Recognizing a Mixed Surface on an HNH Endonuclease

On this HNH endonuclease, phenylalanines and leucines lie among glutamates and lysines on a set of strands bordered by loops and a helix. An antibody Fv has to cover the oily side chains without stranding their charged neighbors away from water.

Target: MTALTFFDTISCIEIKEIQMEKYNVKLMNNEKGYLNSFKNELGEKFLFLGFKEERNNFKSEFTKEEIKAIDERYLEFIEEI

Starting Fv: VH: QVQLVQSGAEVKKPGSSVKVSCKASGGSISNLIISWVRQAPGQGLEWMGWIKQSKGKTNYAQKFQGRVIITADESSNTAYMELNSLKSEDTAVYYCAKLFIERSKAWDIVIGAYLDIWGQGTMVTVSS VL: DIVLTQTPLSLPVSLGDQASISCRSSQSLLNFLGNSFLHWYLQKPGQSPKLLIYKASDRFSGVPDRFSGSGSGTDFTLKISRVEAEDLGVYFCSQQDFEGISTFGAGTKLELK

Co-folded model of the target and the binder:
Amino acid sequence: MTALTFFDTISCIEIKEIQMEKYNVKLMNNEKGYLNSFKNELGEKFLFLGFKEERNNFKSEFTKEEIKAIDERYLEFIEEI
Amino acid sequence: QVQLVQSGAEVKKPGSSVKVSCKASGGSISNLIISWVRQAPGQGLEWMGWIKQSKGKTNYAQKFQGRVIITADESSNTAYMELNSLKSEDTAVYYCAKLFIERSKAWDIVIGAYLDIWGQGTMVTVSS
Amino acid sequence: DIVLTQTPLSLPVSLGDQASISCRSSQSLLNFLGNSFLHWYLQKPGQSPKLLIYKASDRFSGVPDRFSGSGSGTDFTLKISRVEAEDLGVYFCSQQDFEGISTFGAGTKLELK
């Protein structure tokens, strides 16, 4: 009982951690100070400041990779969910 | 420079349909977002819907859902708005207009959206 | 739904006057980069509407500098420093939402006293 069990365990942990690593980005100190995005049916992307909670199909939770793609300086303003 | 030229005035009876055309020049209709806006006599502006032909997408105002059909024909470079089951309240000038989308370079996000070019309008009169 | 409220609905002026038109939005129109998705159109008598000001304060091509827009978020103002005869007509504020739906204010008729 051995390398296969260990390998499967490691792979499972890494996948779950990646899937769970999302953040809010707080850019202003008020209830509508959180980075939000929306992608409409034409694929047009919108960014705006809004609520912490996701509402109206607005995305307010981002991976570090997504935040870097917007502006890497925003990694200084992340909050764990 | 894109220009939009609309079909001529129409007189219709209640219960009939009208189909207004909007021909583009100086650009391809398939790459444009064409919005339709109407104005009853002495009244304000009312959005009806839009089309983006290259994406195969339309969006209709809820008030007109089921009565309006917006289409575009790339070969004639023309958009159309058809309004069915006409009522006297549908008497209005009907405009087509181009929705311009302004984007940032960073993450290609929308930073502006506005109707920059309008057709001359088409008067549709619905009377018995 | 976003509601745009214009005041006044009628604005009688003499040529050479300053004019000021207000537009209030029921929701913030501010985007991520600090631009507001609020636009102004002028409809001269017998004509289609034409874009005048976009993103609250940017003048469209060919618009004279006597027109200025200001405001942010929910409260917006269009000013005309010296009204000329060709400025007469109906002014509409407007916004576009994320689905490309346009809404318009009721309009402000700029007319001679």

Every structure and binding outcome here comes from prediction, and nothing has been measured. Numbering runs sequentially along each chain. Antibody residues are labeled heavy or light, and all others belong to the target. Each mutant is compared with its parent, the best design so far.

At the outset, heavy Ile33, Trp50, Lys52, Lys55 and Lys57 gather around Leu42. In the third heavy loop, heavy Arg103 pairs with Glu44, while heavy Trp107 and Val110 hydrogen-bond to Lys45. Light Phe32, Phe37 and Phe98 cover a hydrophobic patch that includes Phe38, Phe46, Leu47 and Phe48.

Light E99I gives weaker predicted binding. The original glutamate rests against Phe38, close to the like charge of Glu41. Isoleucine would remove that repulsion, but the mutant has no reliably modelled pose, so losing the charge seems insufficient.

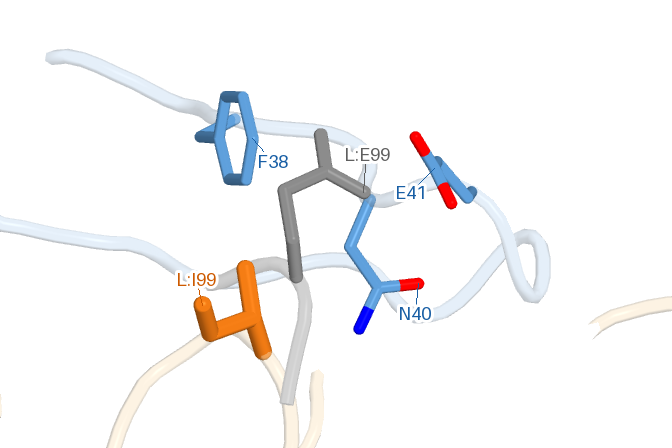
Light E99I near Phe38, Asn40 and Glu41, with the old side chain gray, the new one orange and target residues blue. Dashes in these pictures mark polar contacts in a single prediction; the discussion ignores those that don't recur across predictions.

With heavy T58Q, heavy D108W and light E99S together, predicted affinity is lower. In the parent, heavy Thr58 grazes Glu41 and heavy Asp108 grazes Lys45. Serine offers Phe38 little surface and tryptophan adds considerable bulk, but the pose is uncertain and no single substitution can be blamed.

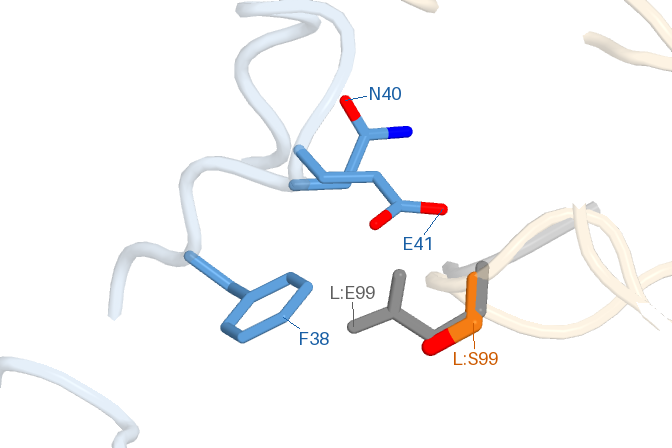
Light E99S, laid onto the parent's pose, near Phe38, Asn40 and Glu41.

Heavy I109V leaves predicted binding about the same. Valine lies against Lys45 and Leu47 just as isoleucine does, suggesting that the extra carbon contributes little. The parent keeps isoleucine.

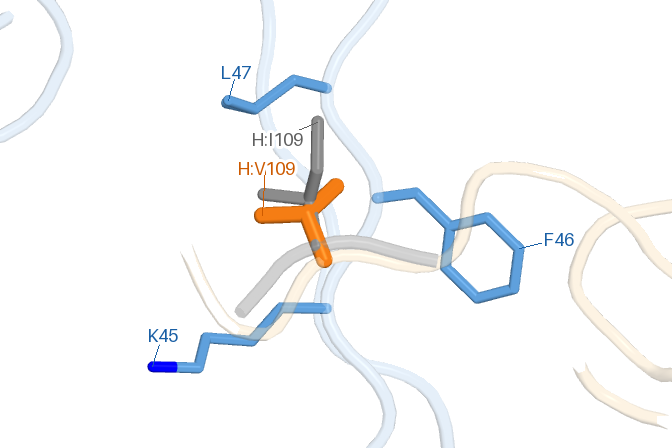
Heavy I109V beside Lys45, Phe46 and Leu47.

Predicted affinity falls with light E99L. Leucine, like isoleucine, replaces the glutamate on Phe38 and yields no dependable pose. Hydrophobicity alone apparently does not satisfy this position.

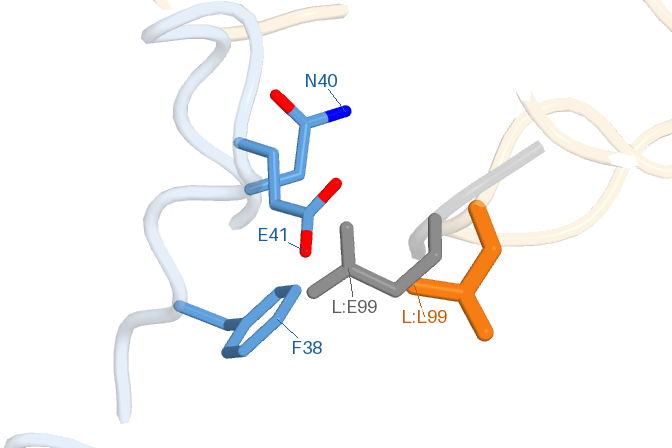
Light E99L near Phe38, Asn40 and Glu41.

Light L30I makes predicted binding stronger, and this mutant becomes the parent. Neither side chain touches the target consistently, and light Phe98 actually loses its contact with Phe58. The contacts do not explain the gain, although an effect on the first light loop's shape is possible.

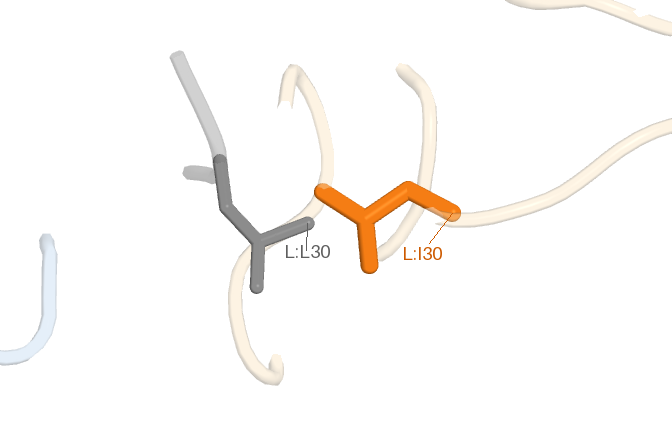
Light L30I, with no target residue close enough to draw.

For heavy K52I, predicted affinity is far lower. The lysine lies against Leu42, as its long methylene chain allows, whereas the isoleucine mutant cannot be placed with confidence. A shorter, branched side chain may fit poorly in this cluster, even beside a leucine.

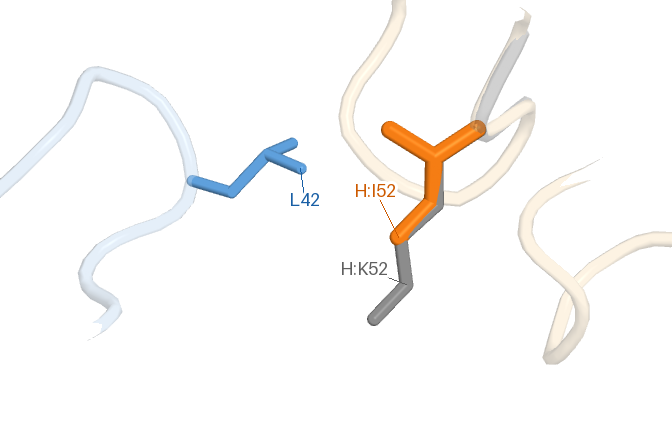
Heavy K52I, laid onto the parent's pose, beside Leu42.

Light F98Y gives much weaker predicted binding. The phenylalanine nestles among Phe38, Phe46 and Phe48 and makes a backbone hydrogen bond with Asn40. With tyrosine, no trustworthy pose emerges, perhaps because this oily recess has neither room nor a partner for a hydroxyl.

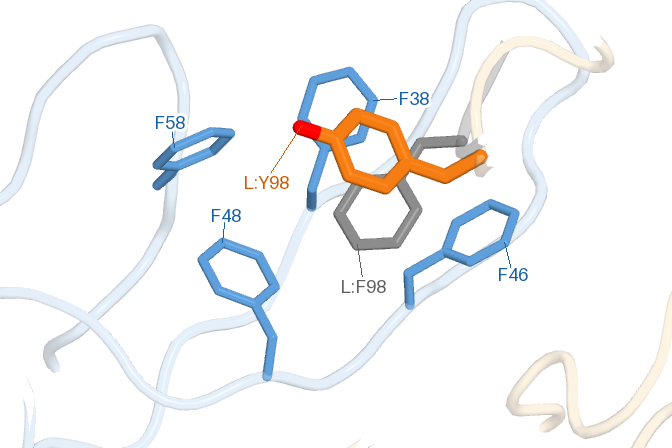
Light F98Y among Phe38, Phe46, Phe48 and Phe58.

Combining light Q96T, F98M and E99Y raises predicted affinity, and all three are carried forward. Light Met98 preserves the phenylalanine's contacts and the bond to Asn40, and it also reaches Phe58, plausibly because a flexible nonpolar chain can adapt to the surrounding rings. Light Tyr99 takes over the contact with Phe38, while light position 96 has no lasting target contact before or after. This mutant alone cannot apportion the credit.

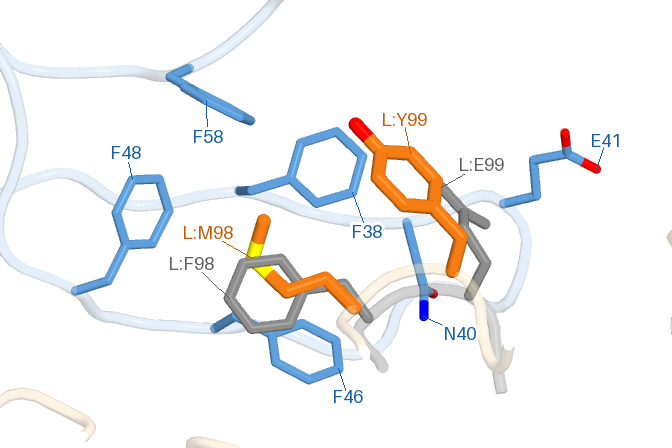
Light F98M and E99Y with Phe38, Asn40, Glu41, Phe46, Phe48 and Phe58.

Predicted binding is far weaker when heavy R103N accompanies light F37W and D97F. Light Trp37 stays on Phe46, light Phe97 newly meets Phe46 and Phe48, and heavy Trp107 gains a hydrogen bond to the Ile70 backbone. However, the asparagine gives up the salt bridge to Glu44, heavy Trp107 stops packing against Lys45, and light Phe32 leaves Leu27 and Phe48. The missing ion pair, crowding by larger rings, or both may be responsible.

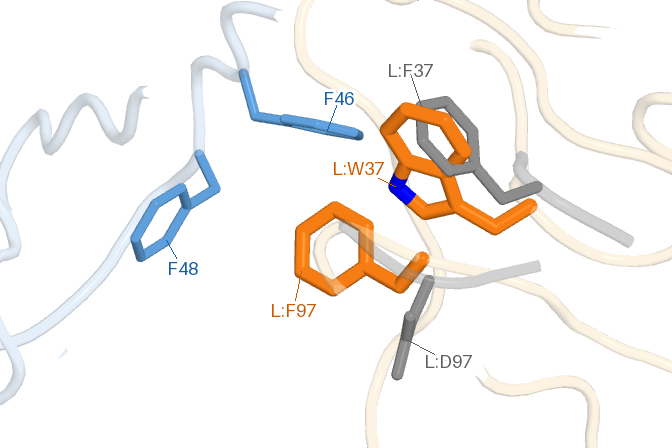
Light F37W and D97F beside Phe46 and Phe48.

The reversion light Y99E lowers predicted affinity. Glutamate only brushes Phe38, the pose shifts, and heavy Trp107 loses its packing on Lys45. This isolates a contribution from light Tyr99, which is retained. Given the earlier results with isoleucine and leucine, its advantage may lie in a flat ring with a polar tip, though those substitutions were made in a different parent.

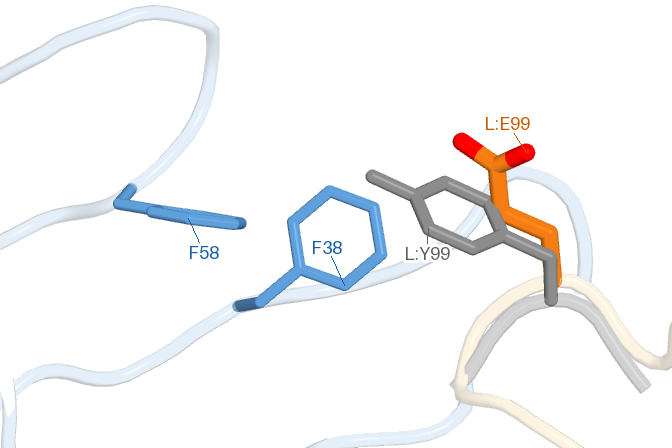
Light Y99E near Phe38 and Phe58.

Stronger predicted binding follows light F32L, which supplies the new parent. Phenylalanine spreads across Leu27, Leu35, Leu47, Phe48, Leu49 and Tyr74, whereas leucine touches only Leu47, Phe48 and Leu49. The smaller side chain may sit more comfortably on this strand, so that fit matters more than reach.

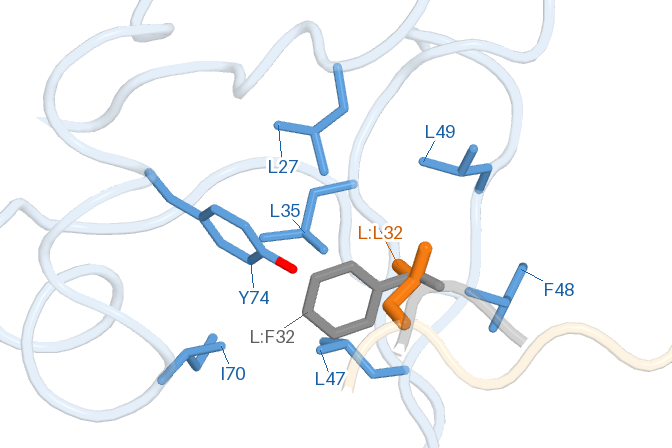
Light F32L with Leu27, Leu35, Leu47, Phe48, Leu49 and Tyr74.

Heavy K57R with light L32I and Y99F gives far lower predicted affinity. The arginine contacts Glu41 instead of Leu42. Light Ile32 adds contacts with Leu35 and Tyr74, including a backbone hydrogen bond to the latter, and light Phe99 stays on Phe38 without the hydroxyl. Leaving Leu42 could be costly, but the three effects cannot be separated.

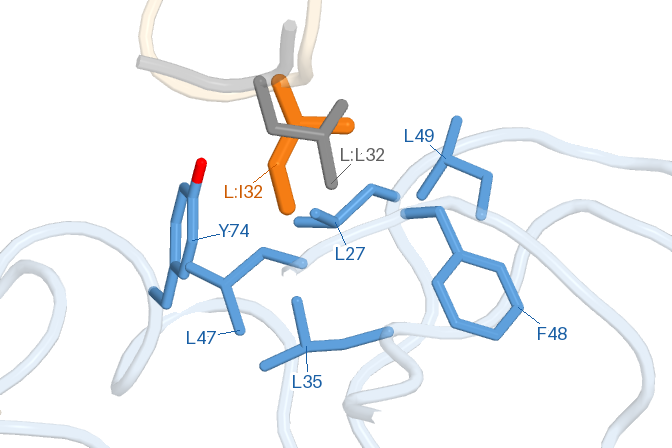
Light L32I with Leu35, Leu47, Phe48, Leu49 and Tyr74.

A mutant bearing heavy I101R, heavy D108N and light L32M has weaker predicted binding. Heavy Arg101 adds a salt bridge to the existing contact with Glu44, heavy Asn108 skims Lys45 as aspartate does, and light Met32 extends to Leu35. These contacts do not account for the decline. Glu44 already has heavy Arg103 as a partner, so another cation may offer little.

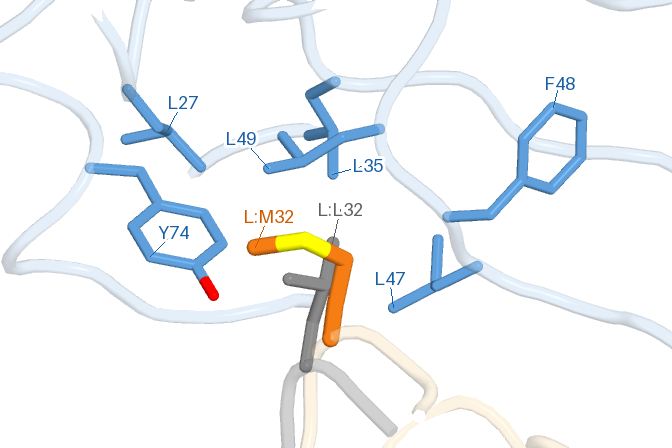
Light L32M with Leu35, Leu47, Phe48 and Leu49.

Heavy I33T, heavy D108S and light L33F together reduce predicted affinity. Threonine nearly loses the isoleucine's contact with Leu42, and heavy position 108 remains at the fringe of Lys45. Light Phe33 settles on Leu47, which the leucine only grazes. Thinner cover over Leu42 might outweigh that gain, though no substitution is tested alone.

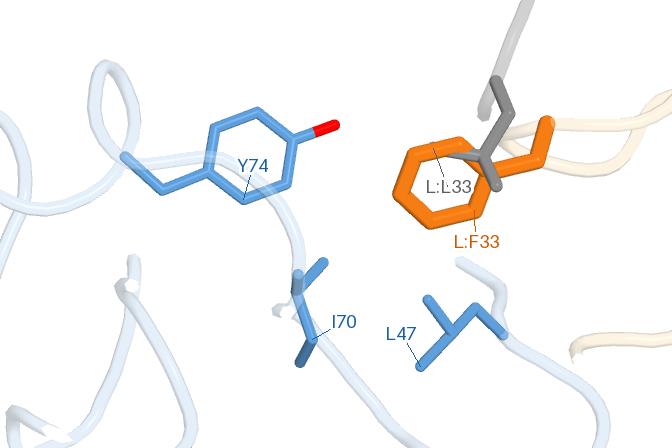
Light L33F near Leu47, Ile70 and Tyr74.

With light I30G, G100F and S102T, predicted binding is stronger, and the three enter the parent. Light positions 30 and 102 make no persistent target contact in either form. Light Phe100 lies against Leu42, Glu44 and Phe46, where glycine has no steady contact. Filling the space between the loop and the aromatic patch is a plausible source of the gain, but the other substitutions may contribute.

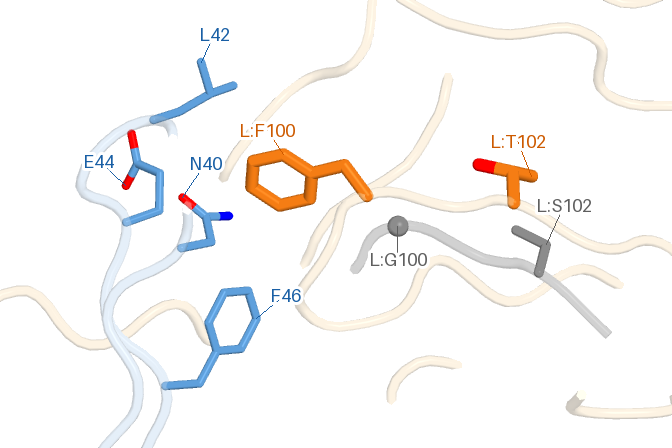
Light G100F and S102T near Asn40, Leu42, Glu44 and Phe46.

Predicted affinity is essentially unchanged by heavy R103K. Lysine preserves the salt bridge to Glu44, although heavy Ile101 loses its contact with that residue. Either cation seems to serve, and the parent retains arginine.

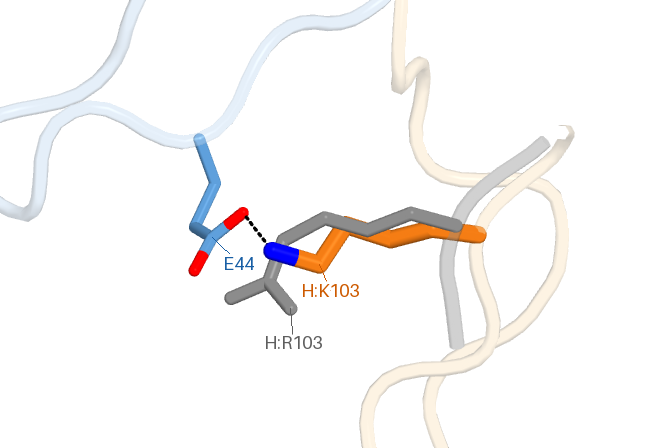
Heavy R103K beside Glu44.

The best design overall keeps the starting heavy chain and carries light L30G, F32L, Q96T, F98M, E99Y, G100F and S102T. Its interface is modelled with confidence, and its predicted binding is far stronger than that of the starting Fv.

Final Fv: VH: QVQLVQSGAEVKKPGSSVKVSCKASGGSISNLIISWVRQAPGQGLEWMGWIKQSKGKTNYAQKFQGRVIITADESSNTAYMELNSLKSEDTAVYYCAKLFIERSKAWDIVIGAYLDIWGQGTMVTVSS VL: DIVLTQTPLSLPVSLGDQASISCRSSQSLGNLLGNSFLHWYLQKPGQSPKLLIYKASDRFSGVPDRFSGSGSGTDFTLKISRVEAEDLGVYFCSQTDMYFITTFGAGTKLELK

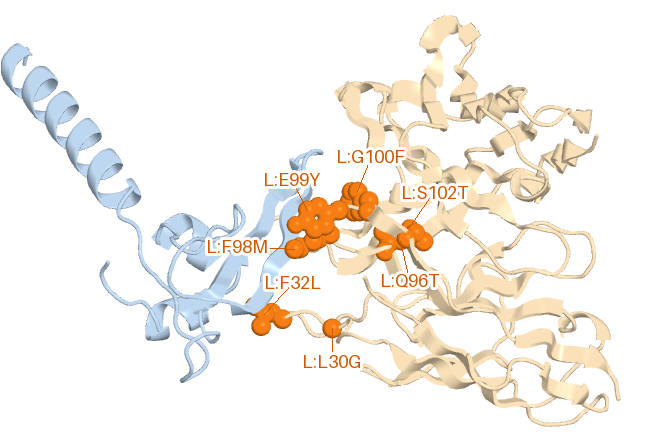
The final complex, with the target pale blue, the Fv pale orange and side chains that differ from the start as orange spheres.

For this target, the predictions favor well-fitted nonpolar cover over the strands. The favored design places flexible methionine at light 98 among Phe38, Phe46, Phe48 and Phe58, tyrosine at light 99 on Phe38, and phenylalanine at light 100 across Leu42, Glu44 and Phe46. Light 32 prefers leucine to phenylalanine on Leu47, Phe48 and Leu49.

On the heavy side, the predictions favor keeping the cluster around Leu42, notably heavy Lys52, and accept either arginine or lysine at heavy 103 opposite Glu44. Heavy 109 takes isoleucine or valine. Heavy Trp107, reaching from Lys45 to the helix at Ala69 and Ile70, and heavy Val110, bonded backbone to backbone with Lys45, also carry the modelled interface, though neither is varied. The choices to avoid are tyrosine at light 98, isoleucine at heavy 52, and glutamate or a branched aliphatic side chain at light 99. Extra contacts alone do not ensure higher predicted affinity.